# Interface Mutations in a Minibinder for a TIGR04076 Family Protein

The target is an archaeal TIGR04076 family protein, possibly one domain of it.

Target sequence: MYKLILEVTQVPKKCAAGYKIGDKIVIEDPKIMLNESTNVCLYALSSLMPYLTPLSRELMKDDWMSNVTELSCQDPSDAVRFRVTRVKSTP

Starting binder sequence: GKSFKETFKENPRDFFLFMHYFLQLKGRSLENFDPAAKAAKKAGIDLSYDEKTKIVTLEVDGKTYKGTITEASNKMMNDFKDLFSLFVRVQ

Folding the sequences together gives this model.
């Protein structure tokens, strides 16, 4: 299993959730770790959810998802962007 | 009719809905197959899954992507790289 660290690397000019660069959302499936995370925007969450569960699992080395480095919300032209780091929690 | 790329560019929520159900098949195949097939149909994709062989078939824009979930998703990701790169970055 993998702990996921999503770090904000880009914020739109108007961000209703108030994200700042460096803000983090930490996921240890099935939990969002509140003590390690900033506020979670509902609309950003809806865009991220497709990736969070599979990224928390063991993936085949040749699966394109094993190489994901960045995710964005629904509006790619002016979106919050997150750097994705996967930290293996068990061997 | 509209291509796969045009459909998702016009309806980004359909893209994320398809990705949500499709990517959940990675490592947990059957419990999410029917919602994935429904989401794919909304996007103009025929999606089928053979439980005995574990083979997924995706038919879109006259192309067929067949293989394991990993193989099929890699092939689709590669062909639709411009669309995927709007929301996801890989190494």
């Amino acid at each position: 299993m993998y702990k996921l660290i999503l770090e904000v690397t880009q914020v739109p000019k108007k961000c209703a959730a108030g994200y700042k660069i460096g803000d983090k959302i930490v996921i240890e499936d099935p939990k969002i770790m509140l003590n390690e995370s900033t506020n979670v925007c509902l609309y950003a969450l809806s865009s991220l959810m497709p990736y969070l569960t599979p990224l928390s699992r063991e993936l085949m080395k040749d699966d394109w998802m094993s190489n994901v480095t960045e995710l964005s919300c629904q509006d790619p032209s002016d979106a919050v962007r997150f750097r994705v780091t996967r930290v293996k929690s068990t061997p | 009719g509209k291509s796969f790329k045009e459909t998702f560019k016009e309806n980004p929520r359909d893209f994320f809905l398809f990705m949500h159900y499709f990517l959940q098949l990675k490592g947990r195949s059957l419990e999410n197959f029917d919602p994935a097939a429904k989401a794919a149909k909304k996007a103009g994709i025929d999606l089928s899954y053979d439980e005995k062989t574990k083979i997924v078939t995706l038919e879109v824009d006259g192309k067929t992507y067949k293989g394991t979930i990993t193989e099929a998703s890699n092939k689709m990701m590669n062909d639709f790289k411009d669309l995927f790169s709007l929301f996801v970055r890989v190494q």

All structures and effects described here are computed, and none has been confirmed by experiment.

## The binder's helices and adjoining loop

Step 1. Introducing H20L and F87Y is predicted to lower binding to the target. In the starting binder, H20 rests against target P50, while F87 lies against target Q74 and P76 and forms a backbone hydrogen bond with target S72. The variant cannot be placed reliably, so whether the lost imidazole or the added hydroxyl matters more is unknown.

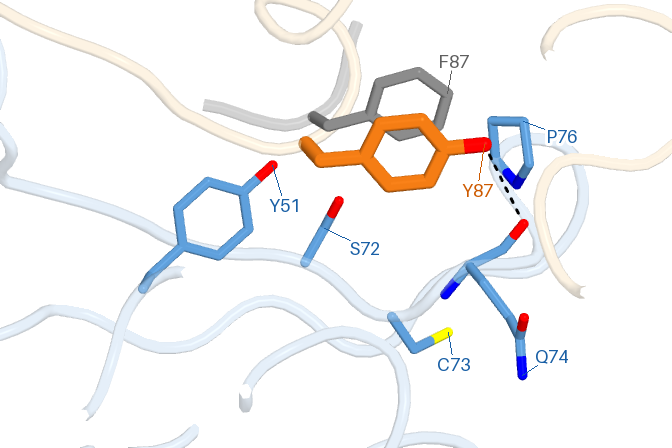
F87Y near target S72, Q74 and P76, with the old side chain gray, the new one orange and target residues blue. Only one of the repeated predictions is pictured each time, with dashes for its possible hydrogen bonds; the discussion ignores those that don't recur across predictions.

Step 2. The Q24R, K26E, F87L variant's predicted engagement with the target fades. Binder K26 forms a salt bridge with target D63, which glutamate could turn into repulsion. Q24R puts a positive charge near target R57, and F87L removes an aromatic ring. These remain possible causes, since no dependable complex emerges.

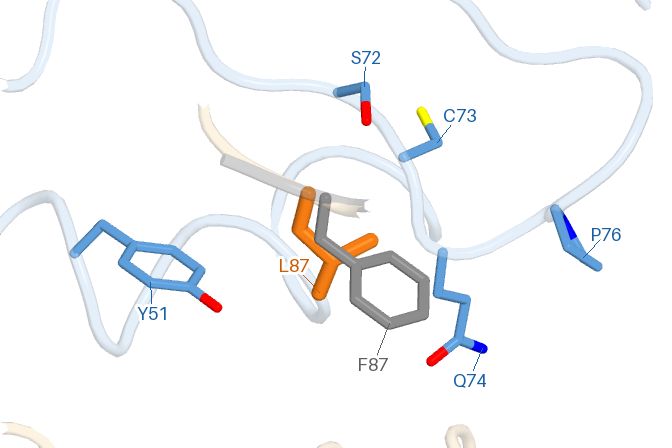
F87L beside target S72, Q74 and P76.

Step 3. With H20Q, T70K and L86K, the binder is expected to bind less avidly. Binder T70 hydrogen-bonds to target D63, and binder L86 leans on target P76. Lysine at 70 might seem suited to the acidic target D62 and D63, but it cannot copy threonine's short reach. The new pose is uncertain, and the starting binder remains the best design so far.

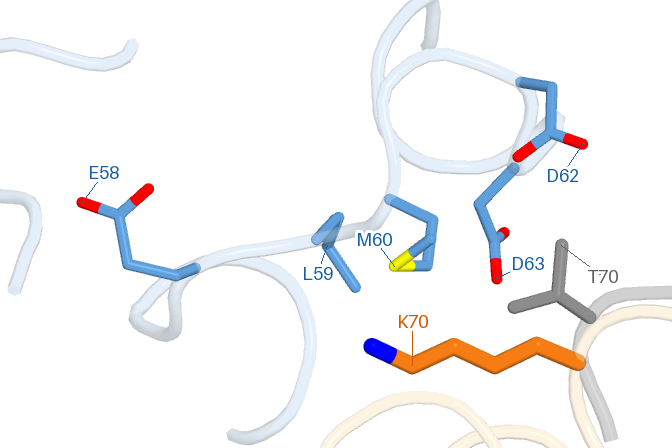
T70K near target D62 and D63, with the variant laid onto the earlier design's pose.

Step 4. According to the prediction, F16L and M77H make the binder better at holding the target. Position 16, in helix 2, trades contact with target Q74 for packing on target S47 and P50, while H77, in helix 4, keeps methionine's contact with target W64. Binder N74 and V88 now also pack on that tryptophan, and binder L23 reaches target P54, although binder F87 leaves target P76. The smaller leucine may let the helix settle closer, but neither mutation is tested alone. Both are carried forward.

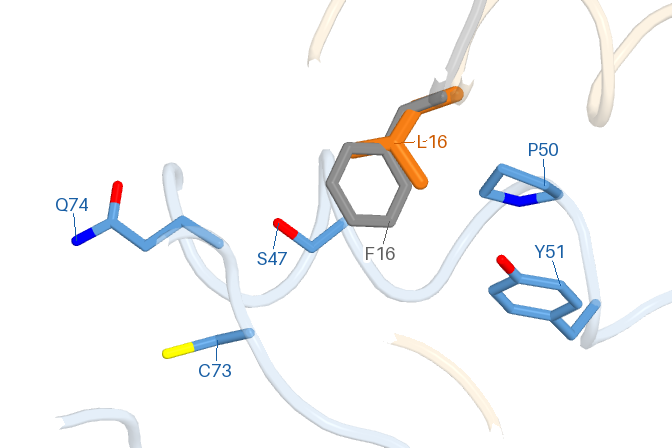
F16L among target S47, P50, Y51 and Q74.

## Strand 4 and the hydrophobic patch

Step 5. Introducing L23V and R89N is predicted to lower binding sharply relative to the step 4 design. Binder L23 fits against target Y51, P54 and M65, a patch that the shorter valine may not reach. Binder R89, in strand 4, pairs its backbone with target T69 and E70 and forms a salt bridge with the latter. Asparagine lacks that charge, and the variant finds no convincing fit.

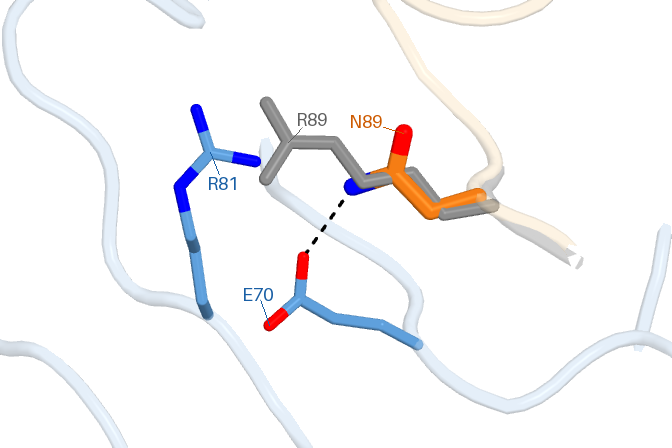
R89N near target E70 and R81.

Step 6. The R28L, F87H, V88R variant's engagement likely fades a great deal in the model. Binder V88 nestles among target Y51, W64, V68 and L71, an awkward home for a long, charged arginine. That cost, or the more polar ring at 87, could outweigh any relief from removing binder R28's charge beside target R57. The binding mode is unresolved.

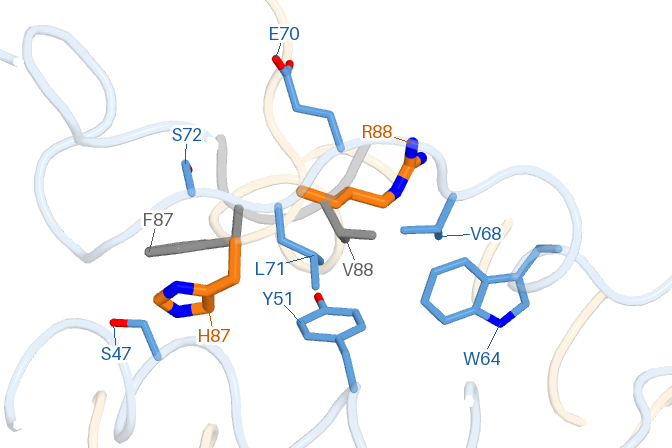
V88R and F87H with target Y51, W64, V68, L71 and S72.

Step 7. With L16D and K26E, the modelled binder may well bind far less avidly. Aspartate replaces the nonpolar side chain lying on target S47 and P50, and glutamate again replaces the lysine paired with target D63. No trustworthy pose results. Burying one acid and placing another near a like charge are both plausible costs.

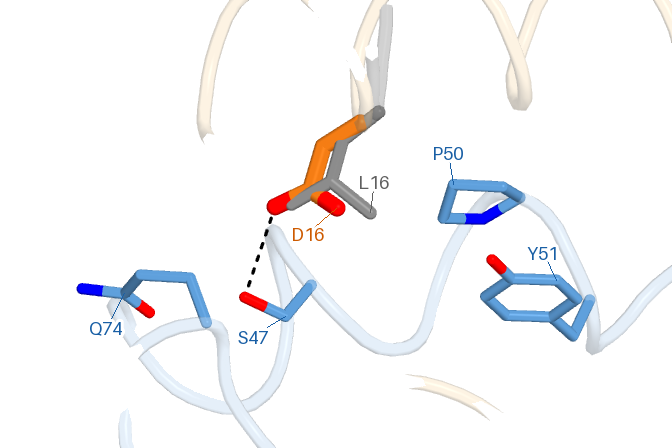
L16D near target S47, P50 and Y51.

Step 8. According to the prediction, Q24L, N74Y and R89L make the binder much worse at holding the target. Binder Q24 touches target T53, and binder N74 hydrogen-bonds to the backbone of target D62 and W64. A bulky tyrosine is unlikely to reproduce those bonds, while leucine at 89 cannot pair with the charge of target E70. The variant's placement is too uncertain to test either idea.

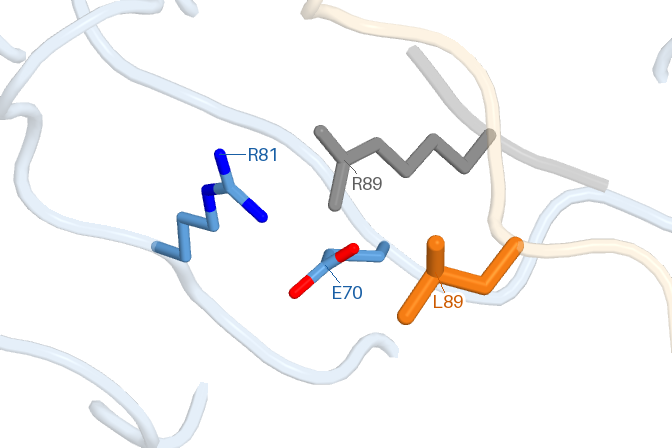
R89L near target E70 and R81, with the variant laid onto the earlier design's pose.

Step 9. Introducing L23I and R89Y is expected to lower binding greatly, and it leaves the complex poorly defined. Isoleucine matches leucine in size but branches nearer the backbone, which may spoil the fit against target Y51, P54 and M65. Tyrosine at 89 offers target E70 no positive charge, so the loss cannot be assigned to shape at 23 alone.

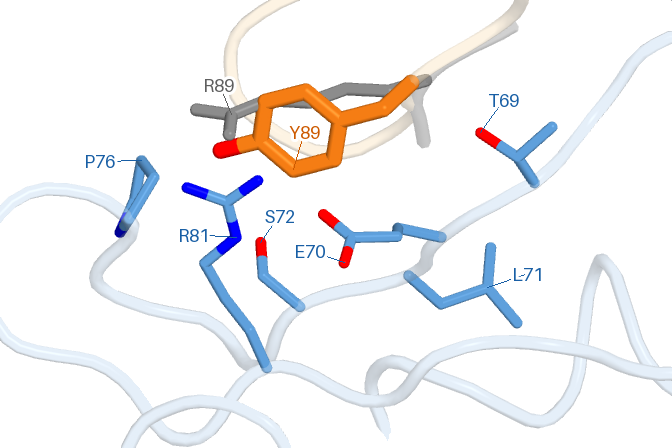
R89Y beside target T69, E70 and R81.

Step 10. The L23V, F87K, R89H variant's computed engagement fades steeply. Valine again shortens the side chain facing target Y51, lysine replaces the ring on target Q74, and histidine is a short, mostly neutral partner for target E70. With three anchoring positions altered and no credible pose, their effects cannot be separated.

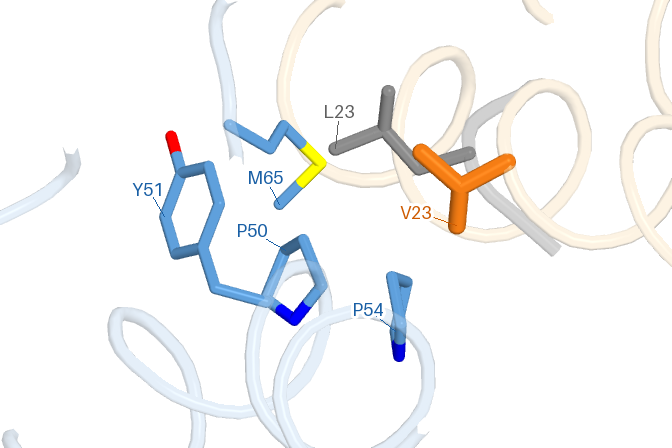
L23V facing target Y51, P54 and M65, with the variant laid onto the earlier design's pose.

## Helix 5 and the binder's C-terminus

Step 11. With S73M and F87G, the binder is predicted to bind far less avidly. Binder S73 only grazes target W64, and methionine may crowd that spot. Glycine removes the ring at 87 and may loosen the backbone that pairs with target S72. The model settles on no clear arrangement, and the step 4 design remains the best design so far.

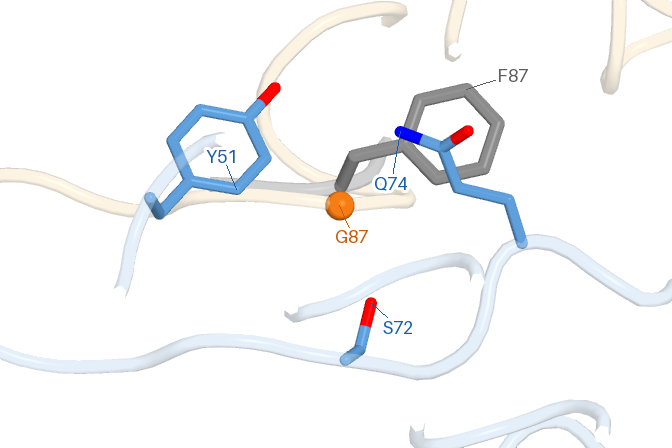
F87G near target Y51, S72 and Q74.

Step 12. R28E, I45V and Q91N make the binder better at holding the target, according to the prediction. Binder R28 sits against target R57, like charge against like charge, whereas E28 makes no lasting contact. Position 45 stays off the interface, and N91 keeps glutamine's backbone bond to target N67 and its packing on target T69. Relief of repulsion is a reasonable explanation, though no variant isolates it. All three mutations are retained.

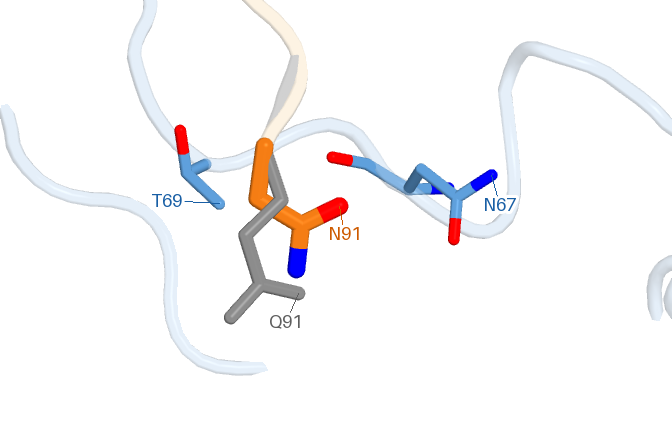
Q91N beside target N67 and T69.

Step 13. Introducing L23V, F87I and V90P is predicted to lower binding markedly from the step 12 design. Binder V90 packs on target W64, N67 and V68. Proline restricts the backbone and lacks an amide hydrogen, so it may distort strand 4. Positions 23 and 87 also lose bulk, and the resulting pose is unreliable.

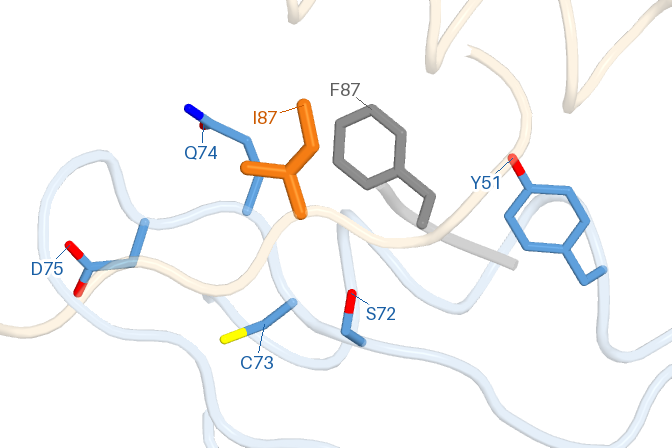
F87I near target Y51, S72 and Q74, with the variant laid onto the earlier design's pose.

Step 14. The H20F, S73A, R89A variant's engagement likely fades substantially in the prediction. F20 adds target M49 to its contact with target P50, and A73, like serine, just brushes target W64. A89 keeps the backbone pairing with target T69 and E70 but loses the salt bridge. Elsewhere, binder T70 loses its hydrogen bond to target D63. Strand pairing and extra nonpolar contact apparently do not make up for what is lost.

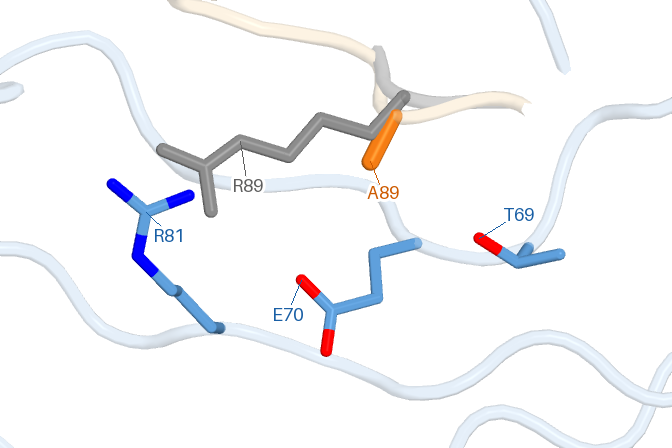
R89A with target T69, E70 and R81.

Step 15. With L23Q and F87K, the binder is expected to bind much less avidly. Glutamine brings an amide to the nonpolar patch at target Y51, P54 and M65, and lysine puts a charge where a ring lies on target Q74. No well-defined complex forms, consistent with a preference for the original hydrophobic residue at one or both positions.

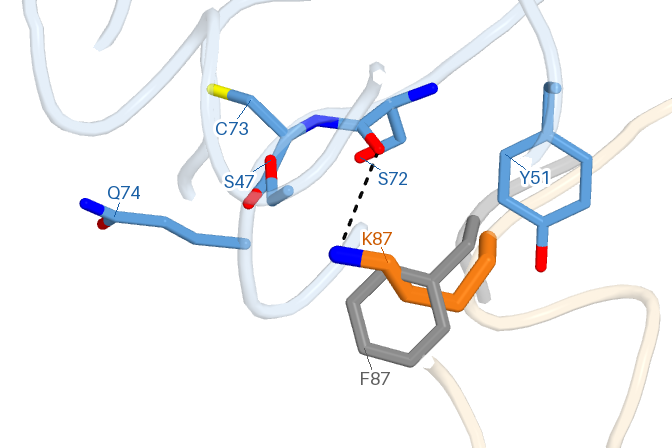
F87K near target Y51, S72 and Q74.

## The rim around target P50 and outlying positions

Step 16. According to the prediction, Q24N and F33R make the binder better at holding the target. Binder Q24 only skims the surface, but the shorter N24 hydrogen-bonds to the backbone of target P50 and packs on target P54. R33 makes no steady contact. Binder F87 gains target S47 and C73, while binder K26 loses its salt bridge to target D63, which therefore seems dispensable. The new hydrogen bond may explain the gain, although an indirect effect of R33 is possible. Both mutations are kept.

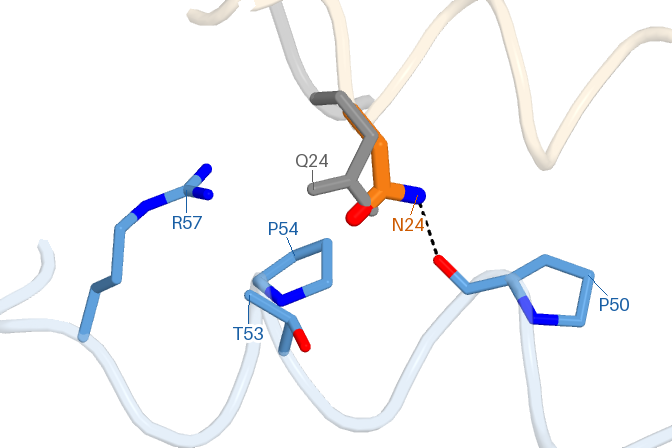
Q24N beside target P50, T53, P54 and R57.

Step 17. Introducing M19F, L23R and R89Q is predicted to lower binding steeply from the step 16 design. Where methionine makes only glancing contact, F19 packs on target P50, Y51, W64 and M65. R23 forms a salt bridge with target D63 but leaves target Y51, and Q89 keeps the strand pairing. However, binder N24 loses its bond to target P50, and binder F87 leaves target S47. The new contacts may come at the price of a better overall fit.

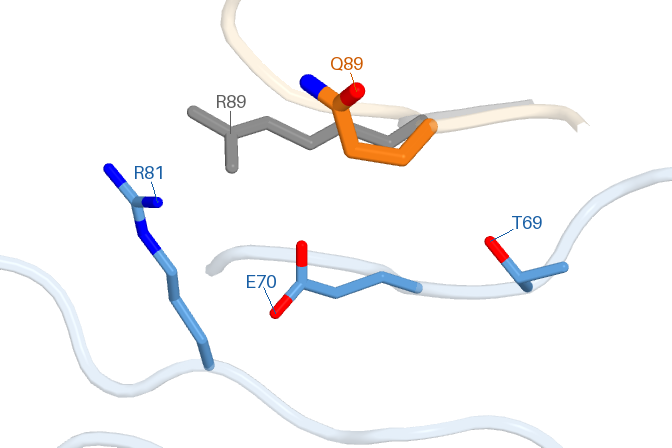
R89Q near target T69, E70 and R81.

Step 18. The D34E, V60I, K66E variant's modelled engagement fades sharply. None of these binder positions holds a steady contact with the target before or after mutation, and the only contact lost is between binder F87 and target S47. The contacts do not explain so large a drop; altered charge or internal packing might contribute.

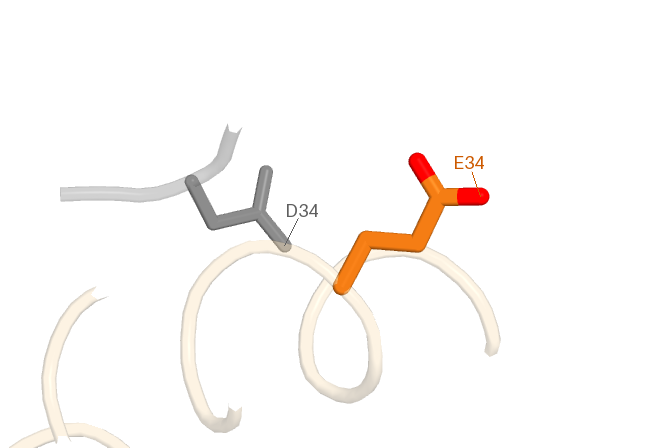
D34E, with the old binder laid onto the new pose and no target residue close enough to be drawn.

Step 19. With H20Q, L86K and N91Q, the binder is predicted to bind far less avidly. Binder H20 now covers target M49 and P50, whereas glutamine reaches only the proline. K86 gains a hydrogen bond from its backbone to target S72, and Q91 keeps its backbone bond to target N67 but no longer packs on target T69. Binder F87 also slips from target S47 and C73. Several small packing losses may add up.

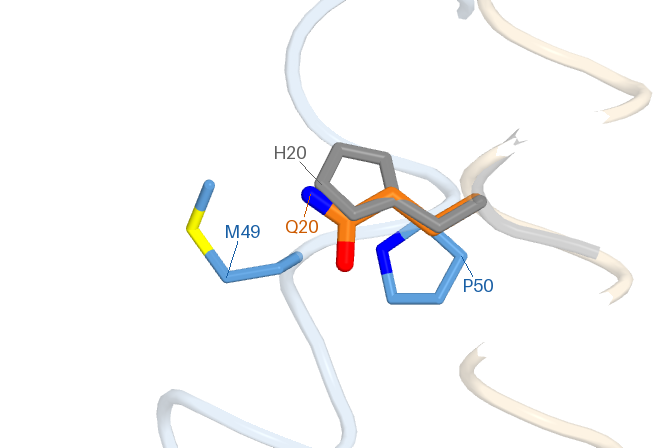
H20Q beside target M49 and P50.

## What this target wants from a binder

The best design overall comes from step 16 and carries F16L, Q24N, R28E, F33R, I45V, M77H and Q91N. It is predicted to bind far better than the starting binder, and its interface is modelled with confidence.

Final binder sequence: GKSFKETFKENPRDFLLFMHYFLNLKGESLENRDPAAKAAKKAGVDLSYDEKTKIVTLEVDGKTYKGTITEASNKMHNDFKDLFSLFVRVN

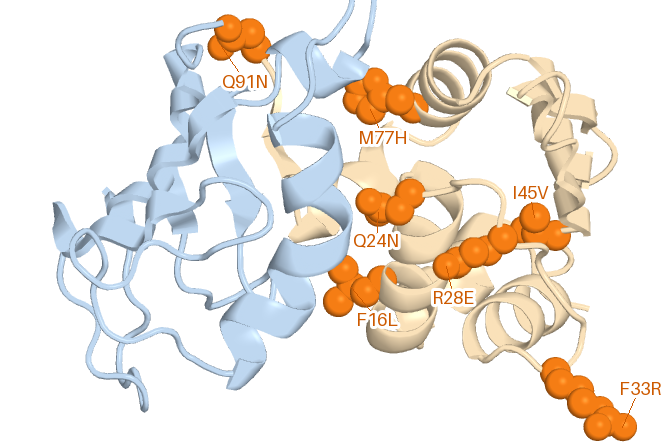
The final complex, with the target pale blue, the binder pale orange and side chains that differ from the start as orange spheres.

Because every step combines mutations, the preferences at individual positions are inferences. Along target S47 to P54, the predictions favor leucine at binder positions 16 and 23, histidine at 20, and a short amide at 24 that can reach the backbone of target P50. Around target W64, they favor binder H77 and F84 for packing, with the small polar T70, S73 and N74 hydrogen-bonding to target D62 to W64.

The predictions also favor a binder backbone that pairs with target N67 to S72 through positions 87 to 91. This segment works best with phenylalanine at 87, compact valines at 88 and 90, and arginine at 89 lying on target E70, although that salt bridge does not persist in the final model. Every variant replacing binder H20, L23, F87 or R89 fares worse, even when the substitution is conservative.

The predictions disfavor charges at binder positions 16, 23, 87 and 88, proline in strand 4, an acid at 26 near target D63, and probably a positive charge at 28 beside target R57. Added contacts are no guarantee of improvement, and even mutations away from the interface can carry a large predicted cost.